Mutations in a minibinder against archaemetzincin

The target is archaemetzincin from Euryarchaeota.

Target sequence: MAECPGVTLIPIGGVDPIILQWLKEDIPKILSLPVTDSHPLPLFSHAFRRDRNQYLADDLLANLSPIIHDKNTLSLGITDADIYTAGLNFVFGIAATGRALISTFRLRPEAYGMPPNPRVYRWRVLTEAVHECGHALGLPHCEHPGCVMFFSNSIADTDRKGPEFCFRCRRRIEWVKMGNRTDFHSSFQ

Starting binder: MFEIIYVSGQFDDQTIDELPSEDRENLLRLFQLLNNRDADDLTPAEIRRAFRAFRAFERFLQERRRQ

The predicted pose of the binder on its target:
Amino acid sequence: MAECPGVTLIPIGGVDPIILQWLKEDIPKILSLPVTDSHPLPLFSHAFRRDRNQYLADDLLANLSPIIHDKNTLSLGITDADIYTAGLNFVFGIAATGRALISTFRLRPEAYGMPPNPRVYRWRVLTEAVHECGHALGLPHCEHPGCVMFFSNSIADTDRKGPEFCFRCRRRIEWVKMGNRTDFHSSFQ
Amino acid sequence: MFEIIYVSGQFDDQTIDELPSEDRENLLRLFQLLNNRDADDLTPAEIRRAFRAFRAFERFLQERRRQ
Repeated sequence: MAECPGVTLIPIGGVDPIILQWLKEDIPKILSLPVTDSHPLPLFSHAFRRDRNQYLADDLLANLSPIIHDKNTLSLGITDADIYTAGLNFVFGIAATGRALISTFRLRPEAYGMPPNPRVYRWRVLTEAVHECGHALGLPHCEHPGCVMFFSNSIADTDRKGPEFCFRCRRRIEWVKMGNRTDFHSSFQ
Repeated sequence: MFEIIYVSGQFDDQTIDELPSEDRENLLRLFQLLNNRDADDLTPAEIRRAFRAFRAFERFLQERRRQ
């Protein structure tokens, strides 16, 4: 049982370097974990689904699995590709223990017919990155709509919740960062 | 045994329609309230009921991944 030493950013395909710089600056302010870069991974053509014109998030997430065993470090994949999973029209992100993936494709204001806005874009990227890192650390979704761990069905949910944990989820994040585990699922009934 | 996978994104209508009708109704009601951009109007009981429906939906998706 070991402490989480930090987050490794893993670009998948072409990712604007400013995104990586934003996350290296911003994630530590929320999670109190250092953030480092890693070598990028290719955007696997095998993950592309022609009938959807999207990449399957599950396949991209699976490519992050080997990193977890080395250092207890979280892997956060970043892609600009549009991604989905079964049951959803698209996803902002997907996560499993120790690894997470976000897509910036639908976080841009331009995706909604709005002018470019780097401040809004940066805030959305941080919100989804922190959310998926929370899952990678073992937190389930939270029922409070103002908590970063609340689910996002639309970009409005992401904008509403923002990147901060509620009091309960903040306590849980600190607990799991130390390498501790708890059964969060039973406590939500 | 099985890895829990969390997703964040927009649920498709077809998958929502596969839920039991009470869970579907509660989930759609939650989305309507949230789309009015003021979740503060929800009572704690409404939030708990809707979130229970969301958790059932999460379990439903996890079961499909196993198959």

All structures and binding effects described here are predictions, and none was measured.

1. The first step changed binder Phe11 to Ile, Leu33 to Tyr and Arg37 to Pro, and predicted binding was improved. Ile11 kept the backbone hydrogen bond to target Asn153 but gave up the phenyl ring's packing on target Leu88. Neither Tyr33 nor Pro37 made a steady contact, although binder Thr15 gained a hydrogen bond to the backbone of target Gly87. These contacts did little to explain the gain, and no one mutation could be credited. The variant became the template, the design on which further mutations were made.

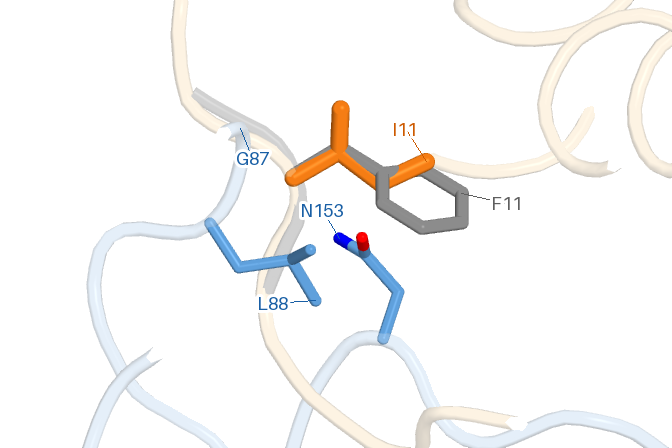
Phe11 to Ile near target Gly87, Leu88 and Asn153, with the old side chain gray, the new one orange and target residues blue. In every panel, a dashed line is a polar contact in that particular model; the discussion ignores those that don't recur across predictions.

2. With Gln10 to Phe, Leu34 to Gln, Phe54 to His and Leu61 to Asp, predicted affinity fell sharply. The variant could not be placed reliably on the target. In the template, Gln10 had paired its backbone with target Asn89 and Phe90 and made a further hydrogen bond to Asn89, which a phenyl side chain could not supply. Leu34 and Phe54 had lain against target Phe150 and Phe151, respectively. With four mutations and no dependable structure, the cause remained open, and the template was retained.

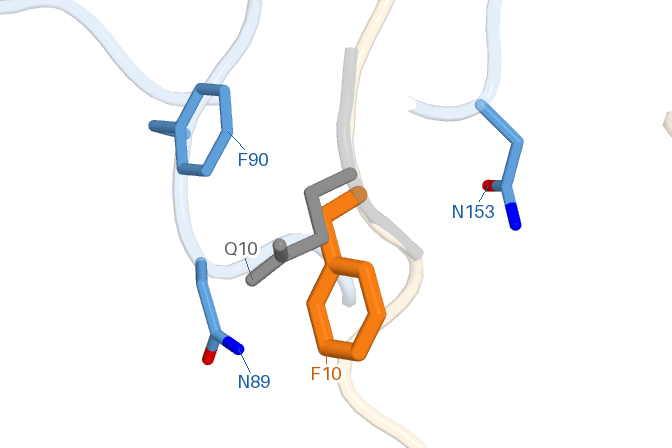
Gln10 to Phe, with target Asn89, Phe90 and Asn153.

3. Gln10 to Val, on its own, ranked lower and was dropped. Valine preserved the backbone pairing and the packing on target Phe90, but lost the additional hydrogen bond to target Asn89 and the contact with target Asn153. Binder Asp12 also came away from target Leu88. The position probably benefited from glutamine's reach and polar tip, both missing from a short, branched hydrocarbon.

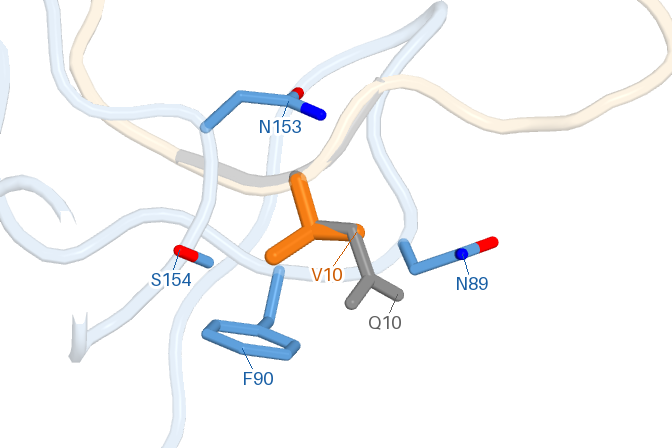
Gln10 to Val beside target Asn89, Phe90, Asn153 and Ser154.

4. Phe31 to Tyr was predicted to be deleterious. The ring still rested on target Phe151 and Asn153, and tyrosine even added a hydrogen bond to Asn153, while binder Asn35 lost one to target Ser154. A hydroxyl must shed water to enter an interface, and the new bond may not have repaid that cost. Phe31 stayed in the template.

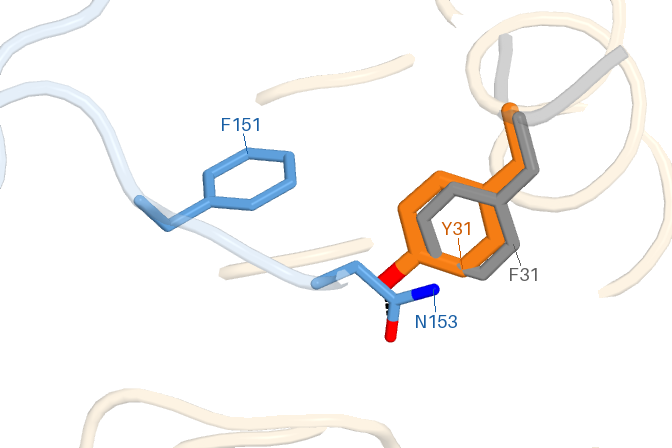
Phe31 to Tyr, shown with target Phe151 and Asn153.

5. The variant combining Phe2 to Trp, Ile4 to Leu, Gly9 to Asn and Ile47 to Glu was far inferior by the score. No trustworthy binding mode emerged, and it was discarded. Binder positions 2, 4 and 47 had made little or no contact, whereas Gly9 sat in the binder's strand, hydrogen-bonded backbone to backbone with target Ser152. Adding a side chain there may have crowded the strand, although this mutation was never tried alone.

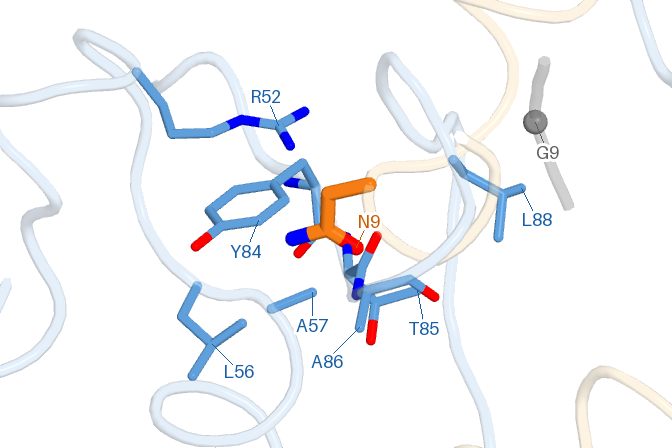
Gly9 to Asn, with the variant laid onto the template's pose and target residues including Tyr84, Thr85, Ala86 and Leu88 drawn.

6. Predicted binding was reduced by Val7 to Ala, Ser8 to Thr and Leu34 to Gln. Val7 had packed against target Thr85, Leu88 and Ile94, and alanine left only glancing contacts. Thr8 kept the backbone bonds to target Phe92 and Gly93 and formed hydrogen bonds with target His131, Glu132 and His141. Gln34 stayed on target Phe150 while shifting its other packing from Arg160 to Asp157. The lost packing at position 7 may have contributed, but the effects could not be separated. The template stood.

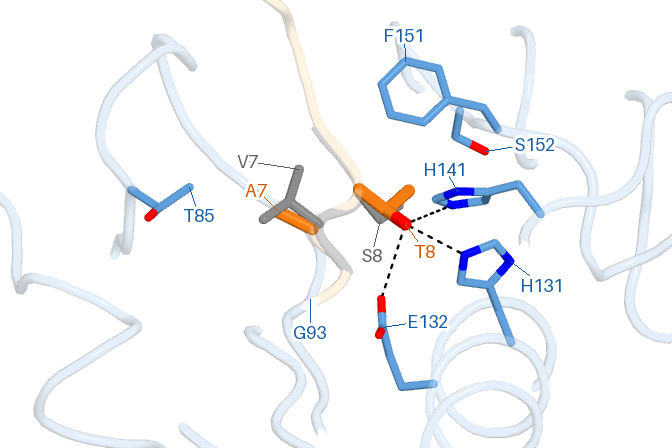
Ser8 to Thr and Val7 to Ala among target Thr85, Gly93, His131, Glu132, His141, Phe151 and Ser152.

7. Together, Phe2 to Glu, Ile5 to Val, Phe31 to Met and Phe54 to Asn left predicted binding essentially unchanged. Position 2 remained off the target, and Val5 still reached target Ile94. Met31 made no steady contact. Asn54 lost the packing on target His141, but kept target Phe151 and gained a hydrogen bond to target Asn153. Gains and losses may have cancelled, and neither phenyl ring appeared indispensable. None of these mutations was carried forward.

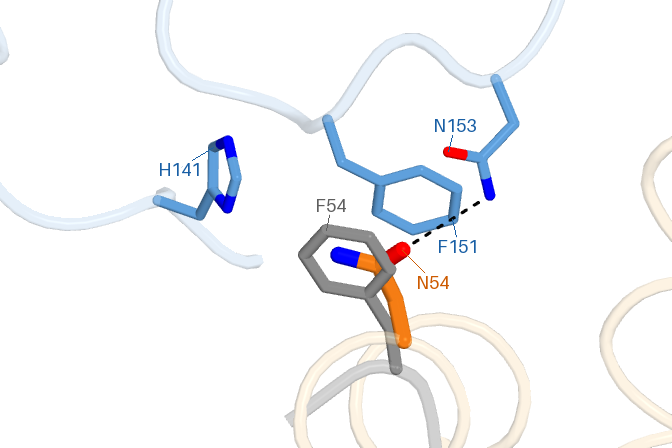
Phe54 to Asn, with target His141, Phe151 and Asn153.

8. Asn36 to Asp was predicted to be neutral. This binder loop residue had no steady contact with the target in either form, so the added negative charge presumably had little to act on. The template kept Asn36.

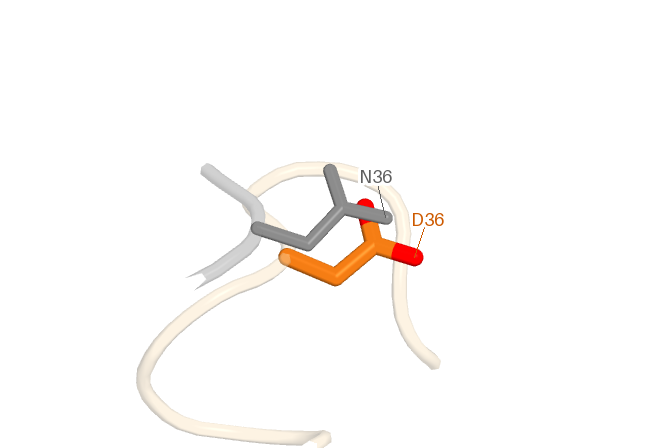
Asn36 to Asp, with no target residue close enough to be drawn.

9. Met1 to Phe, Tyr6 to Ala, Gln10 to Met and Arg65 to Gln gave a variant that ranked far lower. Its position on the target was uncertain, and it was set aside. Met1 had made no steady contact, but the other three had. Tyr6 had covered target His135, Pro140 and His141, Gln10 had hydrogen-bonded to target Asn89, and Arg65 had formed a salt bridge with target Asp58. The replacements removed a ring, an amide and a positive charge, and any of those losses could have mattered.

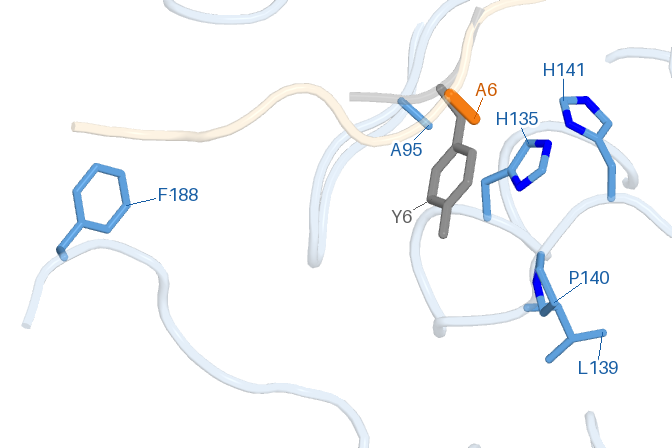
Tyr6 to Ala near target Ala95, His135, Leu139, Pro140, His141 and Phe188.

10. Predicted affinity fell when Phe51 was changed to Thr. From the binder's third helix, the phenyl ring had spanned target His141, Cys142, Glu143 and Phe151, whereas threonine reached only Glu143. It was probably too short to cover this patch, and Phe51 was retained.

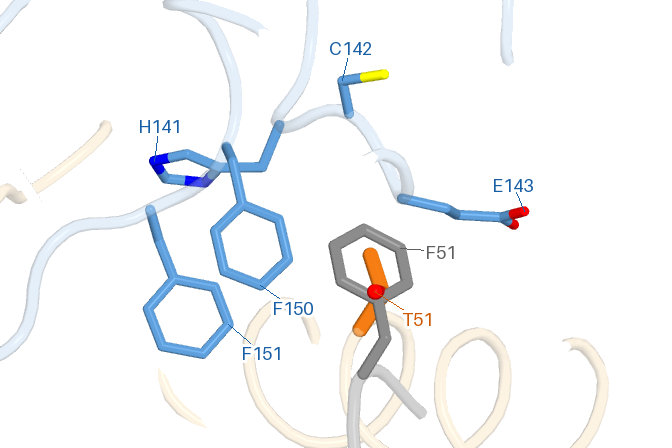
Phe51 to Thr facing target His141, Cys142, Glu143, Phe150 and Phe151.

11. Phe31 to Leu was superior by the score and gave the new template. Leucine touched the same target residues, Phe151 and Asn153. Elsewhere, binder Tyr6, Phe51 and Arg55 gained packing on target Phe188, Phe150 and Ser187, respectively, while a few contacts disappeared. A compact nonpolar side chain may have let the binder settle better than either aromatic ring did. The bond from binder Asn35 to target Ser154 was lost here too, so its loss alone was unlikely to explain step 4.

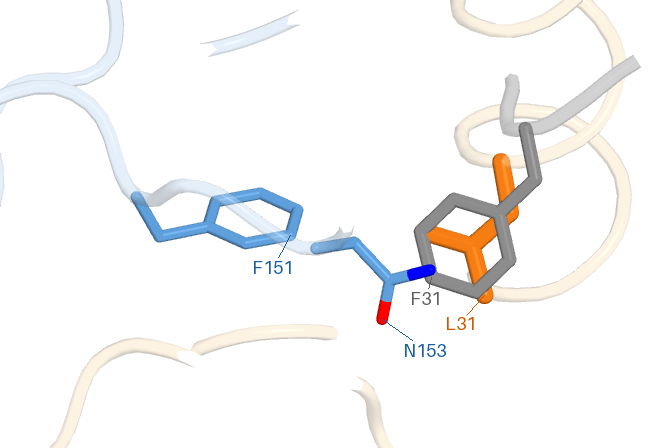
Phe31 to Leu against target Phe151 and Asn153.

12. Predicted affinity rose with Ser8 to Thr, Leu34 to Gln, Ala53 to Gly and Phe54 to Leu, and all four entered the template. Thr8 kept the strand pairing and added packing on target Phe92, His131 and Phe151, plus a hydrogen bond to the backbone of target Ser152. Gln34 stayed on target Phe150, and its amide allowed new hydrogen bonds to target Asp157 and the Phe151 backbone. Leu54 preserved the packing on target His141 and Phe151, and Gly53 made no steady contact. Thr8 and Gln34 were plausible contributors, but neither was isolated, and both had been part of the lower-ranking variant in step 6. Their value seemed to depend on the surrounding residues.

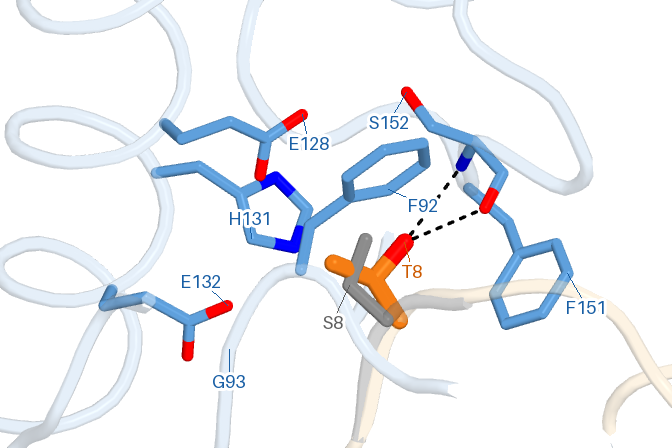
Ser8 to Thr amid target Phe92, Gly93, Glu128, His131, Glu132, Phe151 and Ser152.

13. Tyr6 to Ile, Val7 to His, Gln34 to Asn and Arg48 to Lys were jointly predicted to be strongly deleterious. Ile6 held its backbone bond to target Ala95 and its packing on target His135, but lost target Pro140. Lys48 only grazed target Glu143, on which arginine had rested. His7 and Asn34 kept their predecessors' partners, although His7 brought a polar ring against nonpolar target Leu88 and Ile94. Binder Thr8 also traded its contacts with target Phe151 and the Ser152 backbone for others. A poorer fit of the strand may have contributed, but the contacts did not fully explain so large a fall. The template stayed as it was.

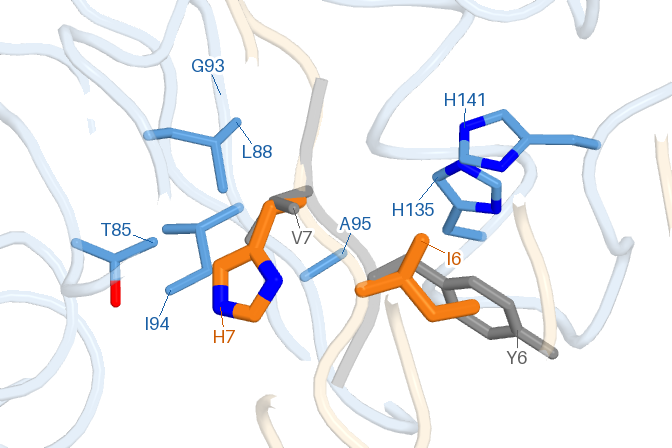
Tyr6 to Ile and Val7 to His, with target Thr85, Leu88, Gly93, Ile94, Ala95, His135 and His141.

14. After Val7 to Ala, Arg24 to Leu and Phe51 to Met, predicted binding was about unchanged. Ala7 again only brushed the target, and position 24 had no steady contact before or after. Met51 kept target His141 and Glu143 but lost Cys142 and Phe150. New packing by binder Leu30, Ile47 and Phe57 on target Phe150, Pro145 and Gly87, respectively, may have compensated. Ala7 was thus tolerable in this setting, which cautioned against blaming it alone for step 6. The variant was not adopted.

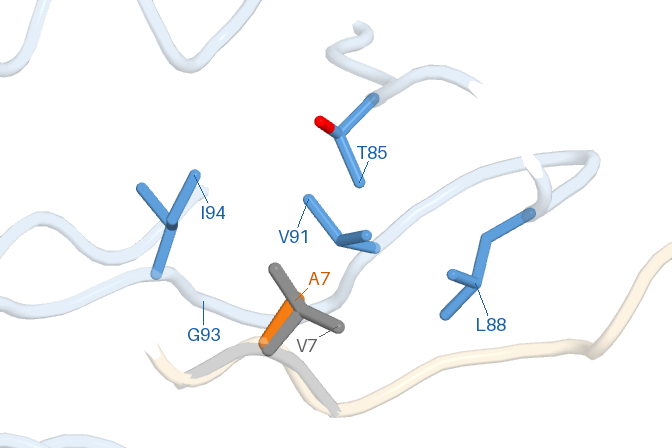
Val7 to Ala beside target Thr85, Leu88, Val91, Gly93 and Ile94.

15. The combination of Arg24 to Leu, Asp41 to Gly and Phe51 to Met ranked about level with the template and did not replace it. Positions 24 and 41 made no steady contact. Met51 again packed on target His141 and Glu143, and the new contacts of binder Ile47 and Phe57 recurred, while binder Gln34 and Arg65 each lost a hydrogen bond. Methionine's length probably let it cover enough of the patch that threonine had largely vacated.

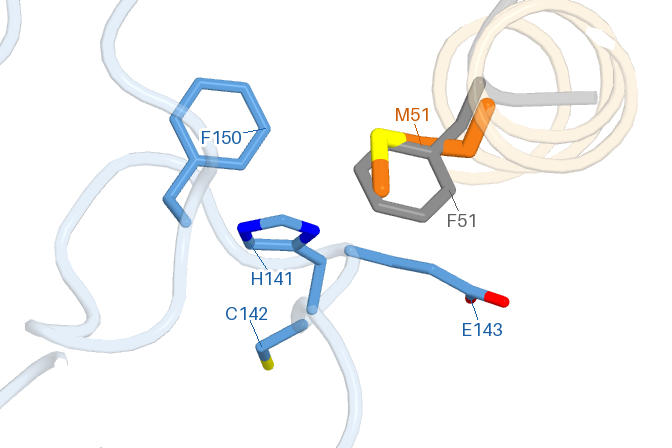
Phe51 to Met, with target His141, Cys142, Glu143 and Phe150.

The best design was the template from step 12, which ranked far higher than the start and had a confidently predicted interface. It carried Ser8 to Thr, Phe11 to Ile, Phe31 to Leu, Leu33 to Tyr, Leu34 to Gln, Arg37 to Pro, Ala53 to Gly and Phe54 to Leu.

Final binder: MFEIIYVTGQIDDQTIDELPSEDRENLLRLLQYQNNPDADDLTPAEIRRAFRGLRAFERFLQERRRQ

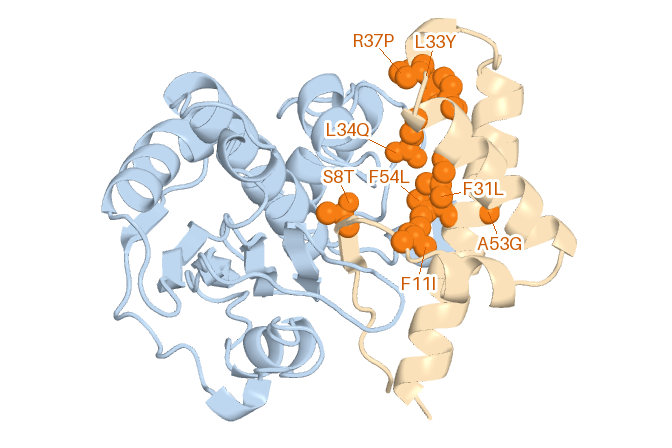
The whole final complex, with the target pale blue, the binder pale orange and side chains that differ from the start as orange spheres.

Against this target, the predictions favored an extended binder segment, residues 6 to 12, making backbone hydrogen bonds to target Gly87, Asn89, Phe90, Phe92, Gly93, Ala95, Ser152 and Asn153. Glutamine at binder position 10, able to hydrogen-bond to target Asn89, had direct support from a single mutation. The best design also had a ring at 6 over target His135 and Pro140, a small nonpolar residue at 7, threonine at 8 and glycine at 9, though these were only tested in combinations.

On the binder's helices, the predictions favored leucine over an aromatic ring at 31, near target Asn153, and a large nonpolar side chain at 51, either phenylalanine or apparently methionine, across target His141 and Glu143. Gln34 by target Phe150 and Asp157, Leu54 on target Phe151, and the salt bridges from binder Glu3 and Arg65 to target Arg99 and Asp58 completed the main contacts, with their separate contributions untested. The clearest things to avoid were valine at 10, tyrosine at 31 and threonine at 51. Replacing Tyr6 or Gly9 looked risky, since every variant that did so ranked far lower, albeit with other mutations present.